# Designing a minibinder against a DUF371 protein, swap by swap

The target is a DUF371 domain-containing protein from the TACK group of archaea, and the sequence used here may be just one domain of it. The site is built mostly from loops, with a few strand residues alongside.

Target sequence: MTKLLEVIVFQGHPLVRALHPSTMELTRERELTQRGDCVIGVSADKAACDLSSAVKDALRTAGVSVTFTIRVGGEHFEFTARGSRGLLLDDRRDMVIRRSQFISPRTLAIRAEAAARDIPRALVDRLREGERGLLTLQVNFA

The starting binder is a 71-residue helical miniprotein: SLLAALEEARREWRRILERGGEEDARDAMDDTLDRLRERFRRRRPGSGREAEEFERRIEATRRWFREQVAQ

A model of the two together, with the target as the first chain:
């Protein structure tokens, strides 16, 4: 099994709520006001457009398996999603992981097995304290 | 215009819902409304009345969407 990896560093924020039922998001913006249900991290060091070319190509493989891991302090949460040939991966501010199959420039992956509301509350509590987080994206080829 | 953009968006979301794509339609709605808010914010509207009207139209759109899903 060949694996490709990307790591995105971000910060928590007091306004993170992580209650959105179908998405979770990171943003390069430093401020968070109205989007706290879906945005789980701010000040991300990458947006959708900033993923490496190799990872972007791998994500554009129809139905490819993608493993996401969120780490904050000693807490972690792992789930899977799928790539798609239709992924645009060209947004300059955000990245979004979706349970649905909807694709916009921000969409990293579709048919995710988790959304923001599925993140353990202990992890969300750390995000609300402003702690630094890592999102690891791993594309798994058959 | 805002009204024209929302009317076109409502037609698209209804088409998705008709195909059974409720989650897809909700994501499309949220994405569109977030982008409209971002554009409105960048435009730096000149009055509180304009901002209040913008938010009323966004909320009416969300209510309309919930009614479509409930049908």
């Amino acid at each position: 099994m060949t694996k490709l990896l990307e790591v995105i560093v971000f910060q928590g924020h007091p306004l993170v709520r992580a209650l959105h039922p179908s998405t979770m998001e990171l943003t390069r913006e430093r401020e968070l006001t109205q989007r706290g249900d879906c945005v789980i991290g701010v000040s991300a060091d990458k947006a959708a457009c900033d993923l490496s070319s190799a990872v972007k190509d791998a994500l554009r493989t129809a139905g490819v398996s993608v493993t996401f891991t969120i780490r904050v302090g000693g807490e972690h949460f792992e789930f899977t999603a799928r790539g798609s040939r239709g992924l645009l991966l060209d947004d300059r501010r955000d990245m979004v992981i979706r349970r649905s199959q909807f694709i916009s420039p921000r969409t990293l992956a579709i048919r995710a097995e988790a959304a923001a509301r599925d993140i353990p509350r202990a992890l969300v509590d750390r995000l609300r304290e402003g702690e630094r987080g890592l999102l690891t994206l791993q594309v798994n080829f058959a | 215009s805002l009204l024209a953009a929302l009317e076109e968006a409502r037609r698209e979301w209804r088409r998705i819902l008709e195909r059974g794509g409720e989650e897809d339609a909700r994501d499309a709605m949220d994405d569109t409304l977030d982008r409209l808010r971002e554009r409105f914010r960048r435009r730096r509207p000149g009055s509180g009345r304009e901002a209040e009207e913008f938010e009323r139209r966004i909320e009416a759109t969300r209510r309309w969407f919930r009614e479509q899903v409930a049908q």

All structures here are predictions, and every effect on binding is judged from those models rather than measured.

The binder starts with its second helix against the site. Binder residues E23 through D31 face the target's S22 and the stretch from R98 to R106, while binder E38 and R42 lie near target R93. Each variant is built on the running best and compared with it.

## D30Q

In terms of predicted binding, D30Q is neither a gain nor a loss relative to the running best. Binder D30, on helix 2, only grazes target H20, and the neutral glutamine finds no lasting partner. The charge here seems to contribute little, and D30 stays.

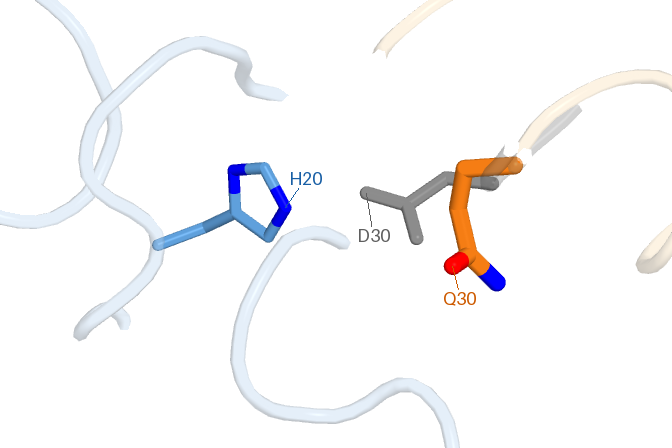
D30Q near target H20, with the old side chain in gray, the new one in orange and target residues in blue. Each close-up shows one of several predicted models, with close polar atoms joined by dashes; the text follows the consensus of the predictions, so the two can differ.

## D27E

When it comes to D27E, predicted binding gets far worse. Binder D27, on helix 2, hydrogen bonds to target S22 and S100, forms a salt bridge with R98 and rests against F102. With glutamate, the complex can no longer be modelled with confidence. The charge is unchanged, so the likely problem is reach: an extra methylene would push the carboxylate out of register with its partners. D27 stays.

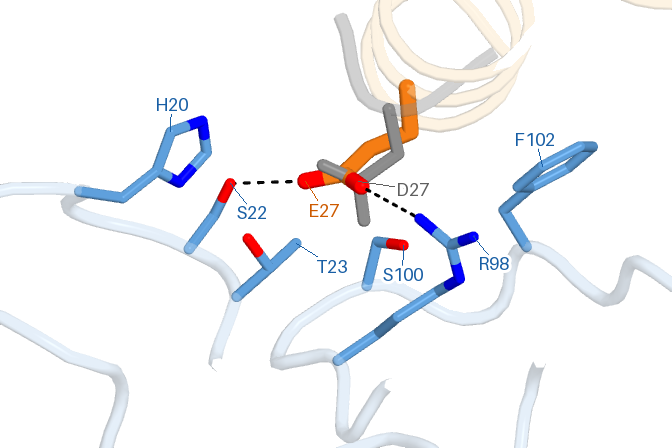
D27E with target H20, S22, T23, R98, S100 and F102.

## E38R

The E38R variant, modelled in complex with the target, is seemingly a stronger binder. Binder E38, farther along helix 2, pairs with target R93 but also sits close to the negative E29. Arginine turns that repulsion into a salt bridge and pairs with target D94 too, although it comes near the positive R35 and R106. Meanwhile, binder D34 gains salt bridges to those same arginines.

The charges across this end of the interface appear better matched overall. E38R becomes the running best.

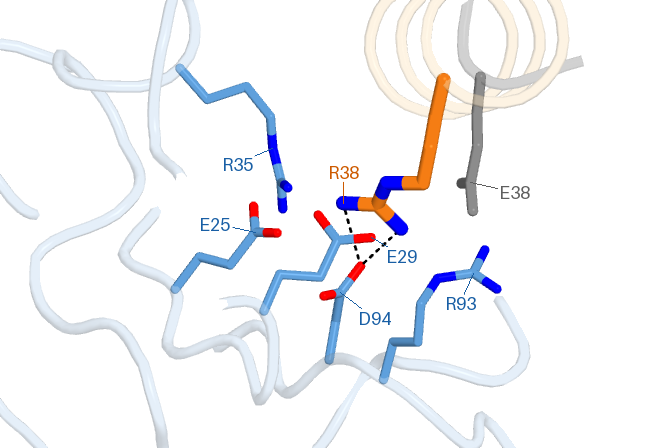
E38R with target E25, E29, R35, R93 and D94.

## A28Y

For predicted binding, A28Y is a step backward from the running best. Binder A28, on helix 2, lies against target F102. Tyrosine touches the same ring and picks up no new partner. The contacts don't explain the loss, though a bulky side chain may crowd a spot where a methyl group suffices. A28 is kept.

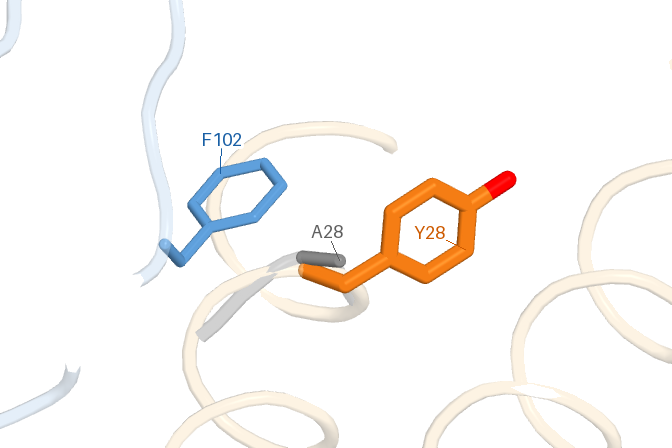
A28Y beside target F102.

## G20R

With G20R, binding to the target is predicted to get better. Binder G20, at the end of helix 1, has no regular contact with the target. Arginine reaches over to hydrogen bond with target Q101, and binder D24 gains a hydrogen bond to the backbone of target F102.

Replacing glycine also restricts the binder's own backbone, so the benefit need not come from the arginine's contact itself. G20R joins E38R in the running best.

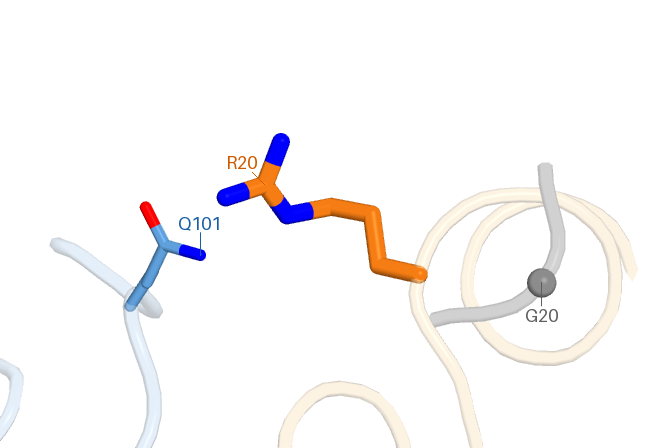
G20R beside target Q101.

## R38M

The modelled R38M variant looks like a weaker binder. Binder R38 forms salt bridges with target E29 and D94 and leans on R93. Methionine is long but uncharged, and only brushes E29 and R93. Escaping the nearby target arginines' repulsion apparently doesn't make up for losing the acidic partners, so R38 remains.

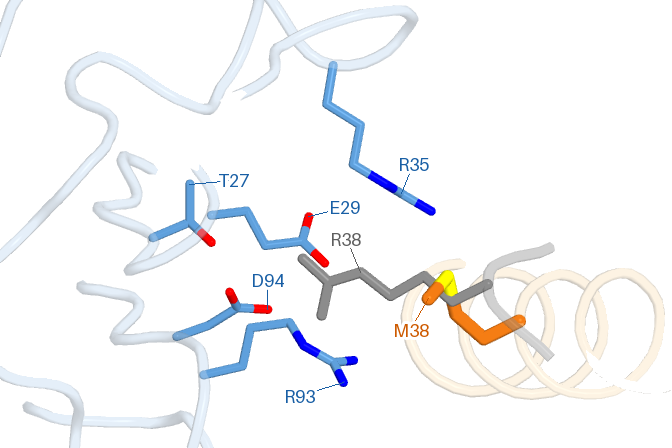
R38M with target T27, E29, R35, R93 and D94.

## D31Y

D31Y is a step down from the running best in predicted binding. Binder D31, a helical turn beyond D27, forms salt bridges with target R98 and R106, hydrogen bonds to S104 and touches F102. Tyrosine lies across F102, S104, P105 and R106 but makes none of those polar bonds. Binder E23 also loses touch with target S100, and binder R41 drops its hydrogen bond to target T33.

Packing seems a poor substitute for a negative charge between arginines. D31 stays.

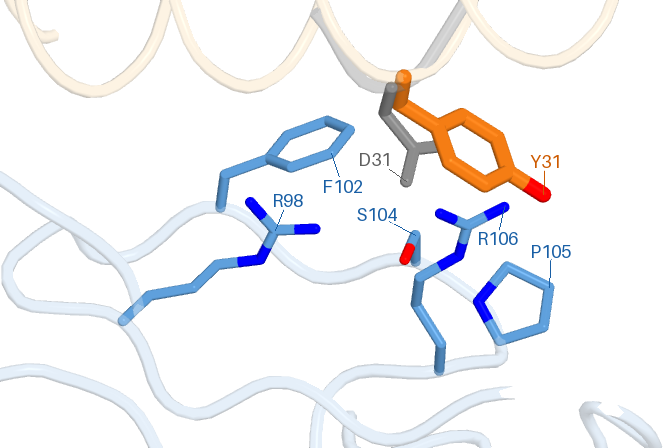
D31Y with target R98, F102, S104, P105 and R106.

## E23V

As for E23V, predicted binding stays where it was. Binder E23, near the start of helix 2, lies against target S22, R99 and S100 without forming a salt bridge. The shorter valine just skims S22 and S100. One reading is that shedding an unpaired charge offsets the lost packing. The swap isn't carried forward.

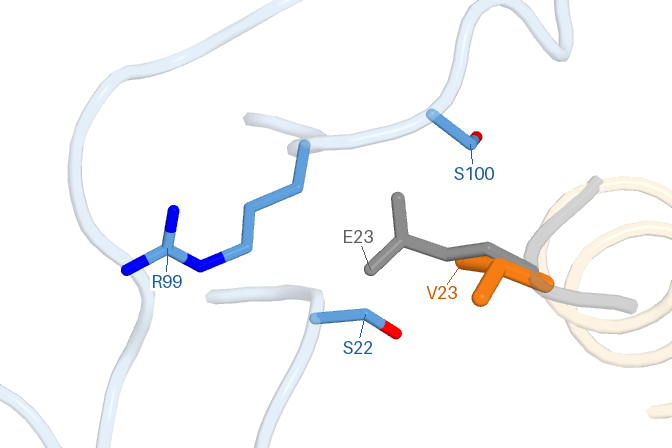
E23V with target S22, R99 and S100.

## R38E

In the model, the R38E variant appears to bind more weakly. Restoring the original glutamate, now with R20 present, removes the salt bridges to target E29 and D94 and puts a negative charge back beside E29. Binder D34 moves away from target D94 but loses its salt bridge to R106, and binder R41 loses its hydrogen bond to target T33.

Together with the methionine result, this suggests that position 38 does best with a positive charge. R38 is retained.

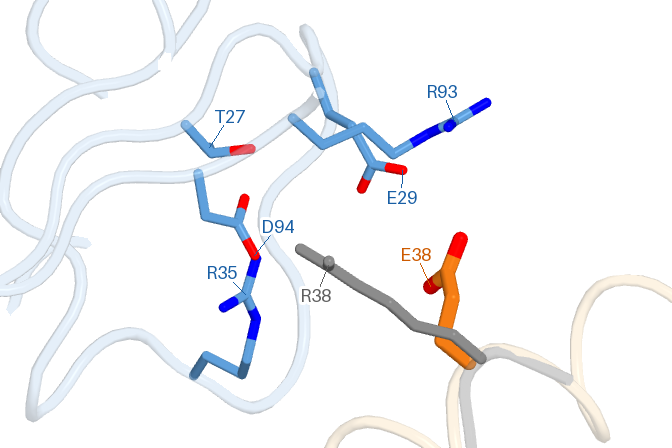
R38E with target T27, E29, R35, R93 and D94.

## D27A

In terms of predicted binding, D27A is a big step backward. Alanine has nothing to offer in place of the aspartate's bonds to target S22, S100 and R98, and no reliable binding arrangement emerges. Since a smaller residue fares as badly as glutamate, simply fitting into the space is apparently not enough. D27 stays.

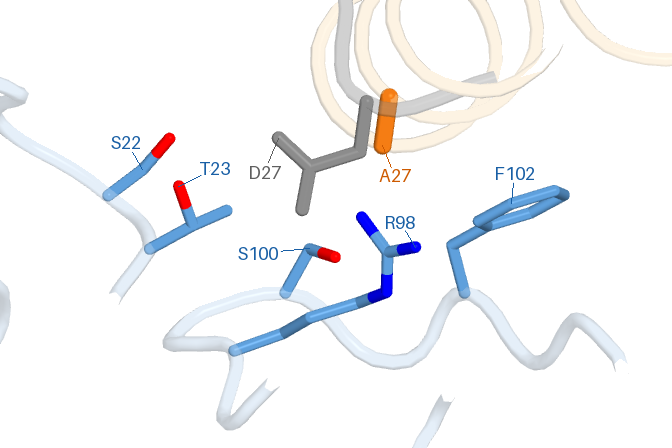
D27A with target S22, T23, R98, S100 and F102.

## D30Y

With D30Y, computed binding gets worse. Tyrosine settles against target H20, which binder D30 hardly reaches, but contacts shift elsewhere. Binder E23 loses target S22 and R99, and binder D24 trades its hydrogen bond to the F102 backbone for simple packing. Binder R38 gains a salt bridge with target E25, while binder D34 moves close to that same acid.

The ring may be nudging the helix out of its preferred position, which the smaller glutamine would not need to do. D30 is kept.

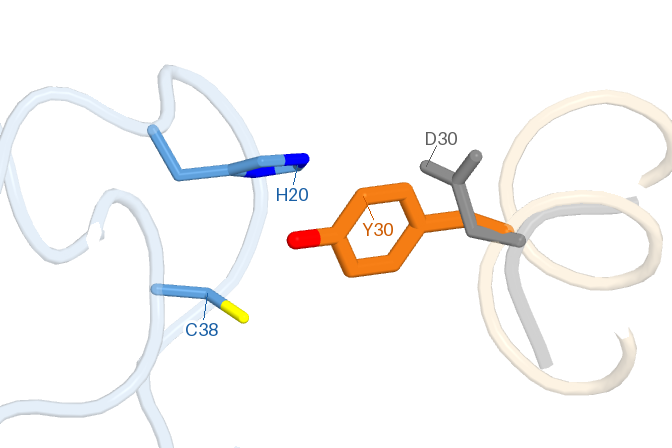
D30Y with target H20 and C38.

## D31N

Modelled with the target, the D31N variant is seemingly a far weaker binder. Asparagine is nearly the same shape as aspartate and can still hydrogen bond, but it cannot form the salt bridges to target R98 and R106. The prediction no longer settles on a trustworthy complex.

That points to charge as the key property. Tyrosine lacks the charge too, but its broader packing may cushion the loss. D31 stays.

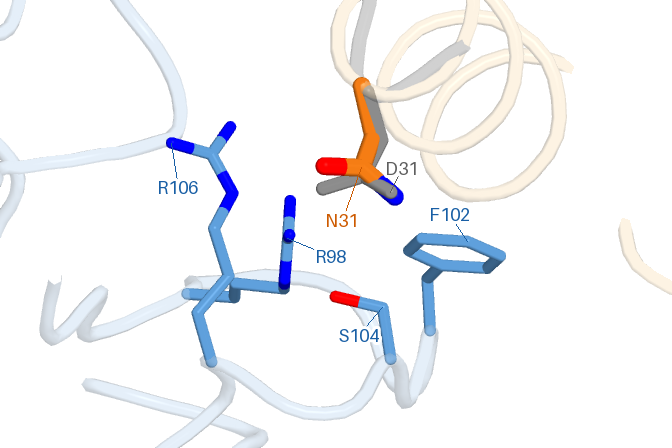
D31N laid onto the earlier design's pose, with target R98, F102, S104 and R106.

## E23M

For predicted binding, E23M is an improvement over the running best. Methionine lies against target S22, R99 and S100, just as glutamate does, so the contacts alone don't explain the gain.

Plausibly, methionine keeps the reach that valine lacks while avoiding the cost of pulling a carboxylate partly out of water. E23M is carried forward with G20R and E38R.

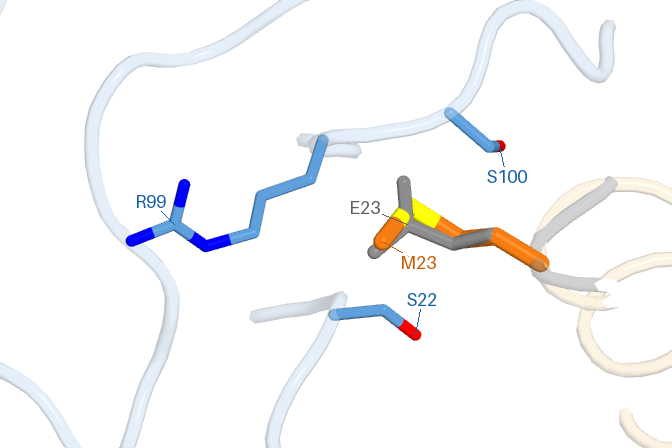
E23M with target S22, R99 and S100.

## D31N with M23 in place

When D31N is made on this background, predicted binding again gets far worse. Binder D31 still pairs with target R98 and R106 in the running best, and the neutral amide again leaves the placement of the binder uncertain. The methionine at 23 apparently cannot compensate, so D31 remains.

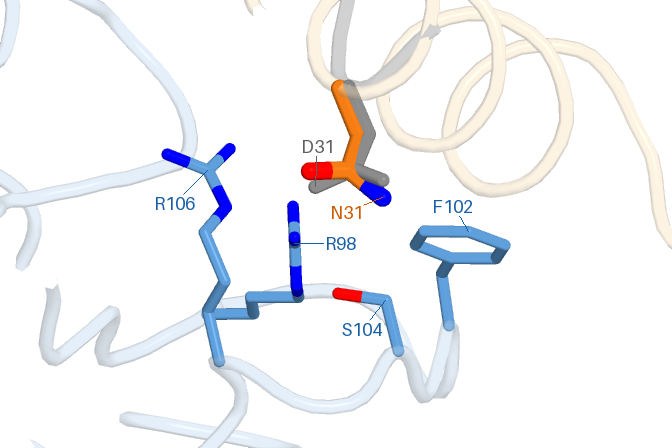
D31N overlaid on the earlier design's pose, beside target R98, F102, S104 and R106.

## R20A

The R20A variant is seemingly no different as a binder in the model. In the current running best, binder R20 only just reaches target Q101, and alanine makes no sustained contact.

So the arginine side chain looks dispensable. The earlier gain may owe more to replacing glycine, since both arginine and alanine favor a helical backbone, though that is an inference. R20 stays.

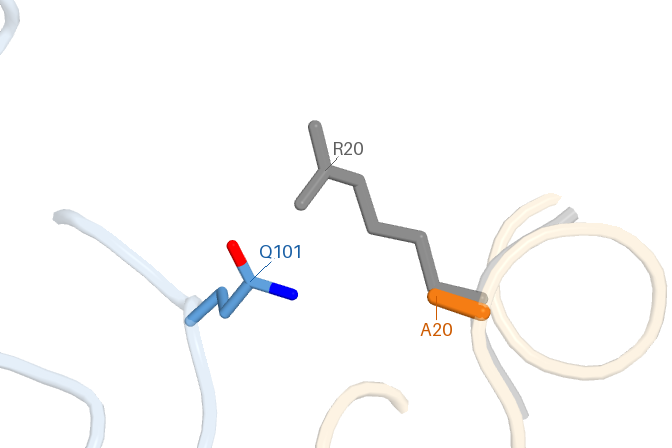
R20A beside target Q101.

## D27S

D27S is a large setback for predicted binding. Serine can hydrogen bond, but it is shorter than aspartate and has no charge for target R98. It is unlikely to span target S22 and S100 as the carboxylate does, and the model finds no convincing way to dock it. D27 is kept.

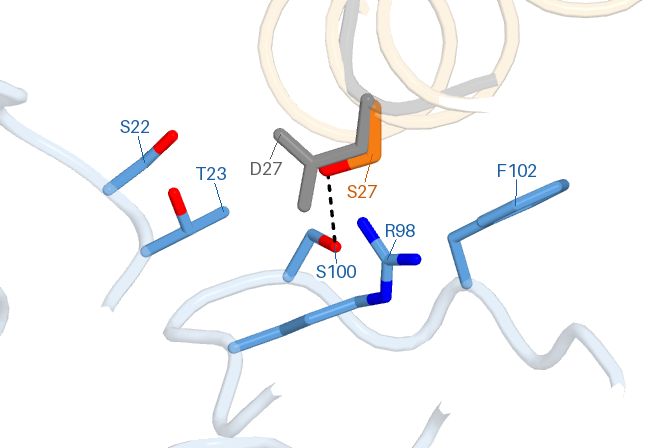
D27S with target S22, T23, R98, S100 and F102.

## D27I

With D27I, binding is expected to get much worse. Isoleucine could in principle pack against target F102, but it offers nothing to S22, S100 or R98, and again no dependable complex results. Taken together, the swaps here suggest that both the charge and the length of aspartate matter. D27 stays.

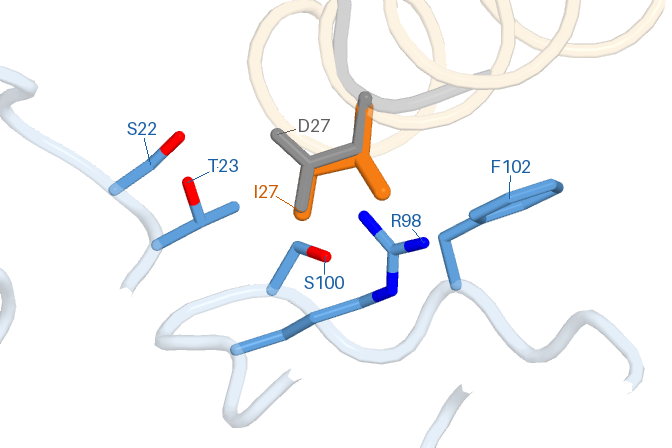
D27I laid onto the earlier design's pose, with target S22, T23, R98, S100 and F102.

## R42Q

Modelled against the target, the R42Q variant seems to bind about equally well. Binder R42, on helix 2, sits near the like-charged target R93. Glutamine removes that pairing and makes only glancing contact with R93. The repulsion probably costs little at this edge of the interface, and R42 is retained.

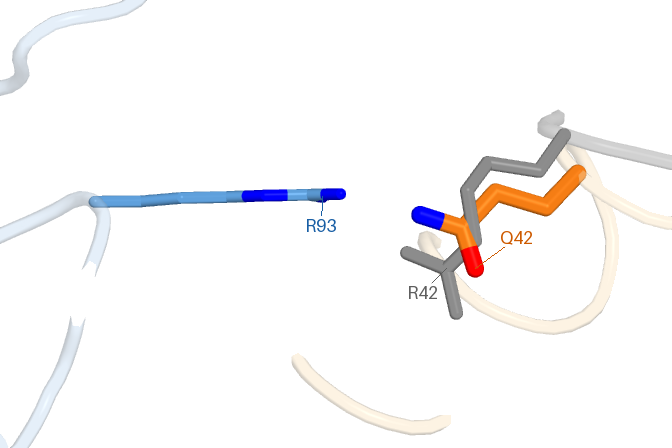
R42Q beside target R93.

## The overall best: G20R/E23M/E38R

The best design carries G20R/E23M/E38R. It is predicted to bind far better than the starting design, and its interface is modelled with confidence.

Final sequence: SLLAALEEARREWRRILERRGEMDARDAMDDTLDRLRRRFRRRRPGSGREAEEFERRIEATRRWFREQVAQ

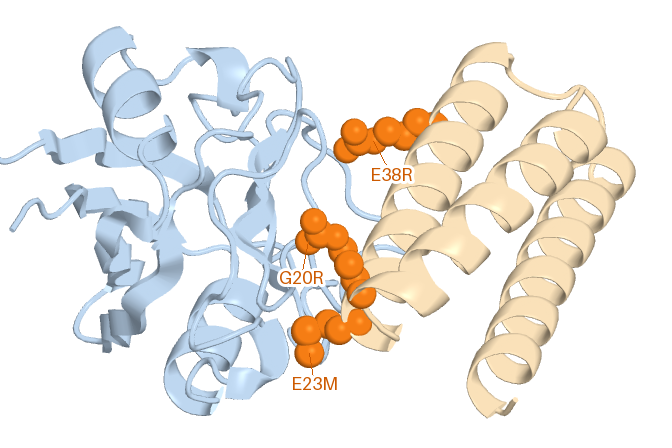
The whole final complex, with the target in pale blue, the binder in pale orange and the side chains that differ from the start as orange spheres.

## What this target wants from a binder

Above all, the predictions favor aspartates at binder positions 27 and 31. D27 ties together target S22, R98 and S100, while D31 engages R98, S104 and R106. Both rest against target F102, as does the small A28.

Farther along the helix, the models favor arginine at 38, facing target E29 and D94. Binder D34 pairs with target R35 and R106, and binder D24, R37 and R41 hydrogen bond to the Q101–F102 backbone, Q34 and T33 respectively, though these supporting positions are untested by swaps.

At 23, the predictions prefer a long, uncharged side chain such as methionine. At 20, arginine and alanine do equally well, and glycine appears less suitable. Positions 30 and 42 tolerate glutamine.

The models argue against lengthening or neutralizing D27, removing the charge from D31, putting an acidic or neutral residue at 38, and adding a bulky aromatic such as tyrosine at 28, 30 or 31.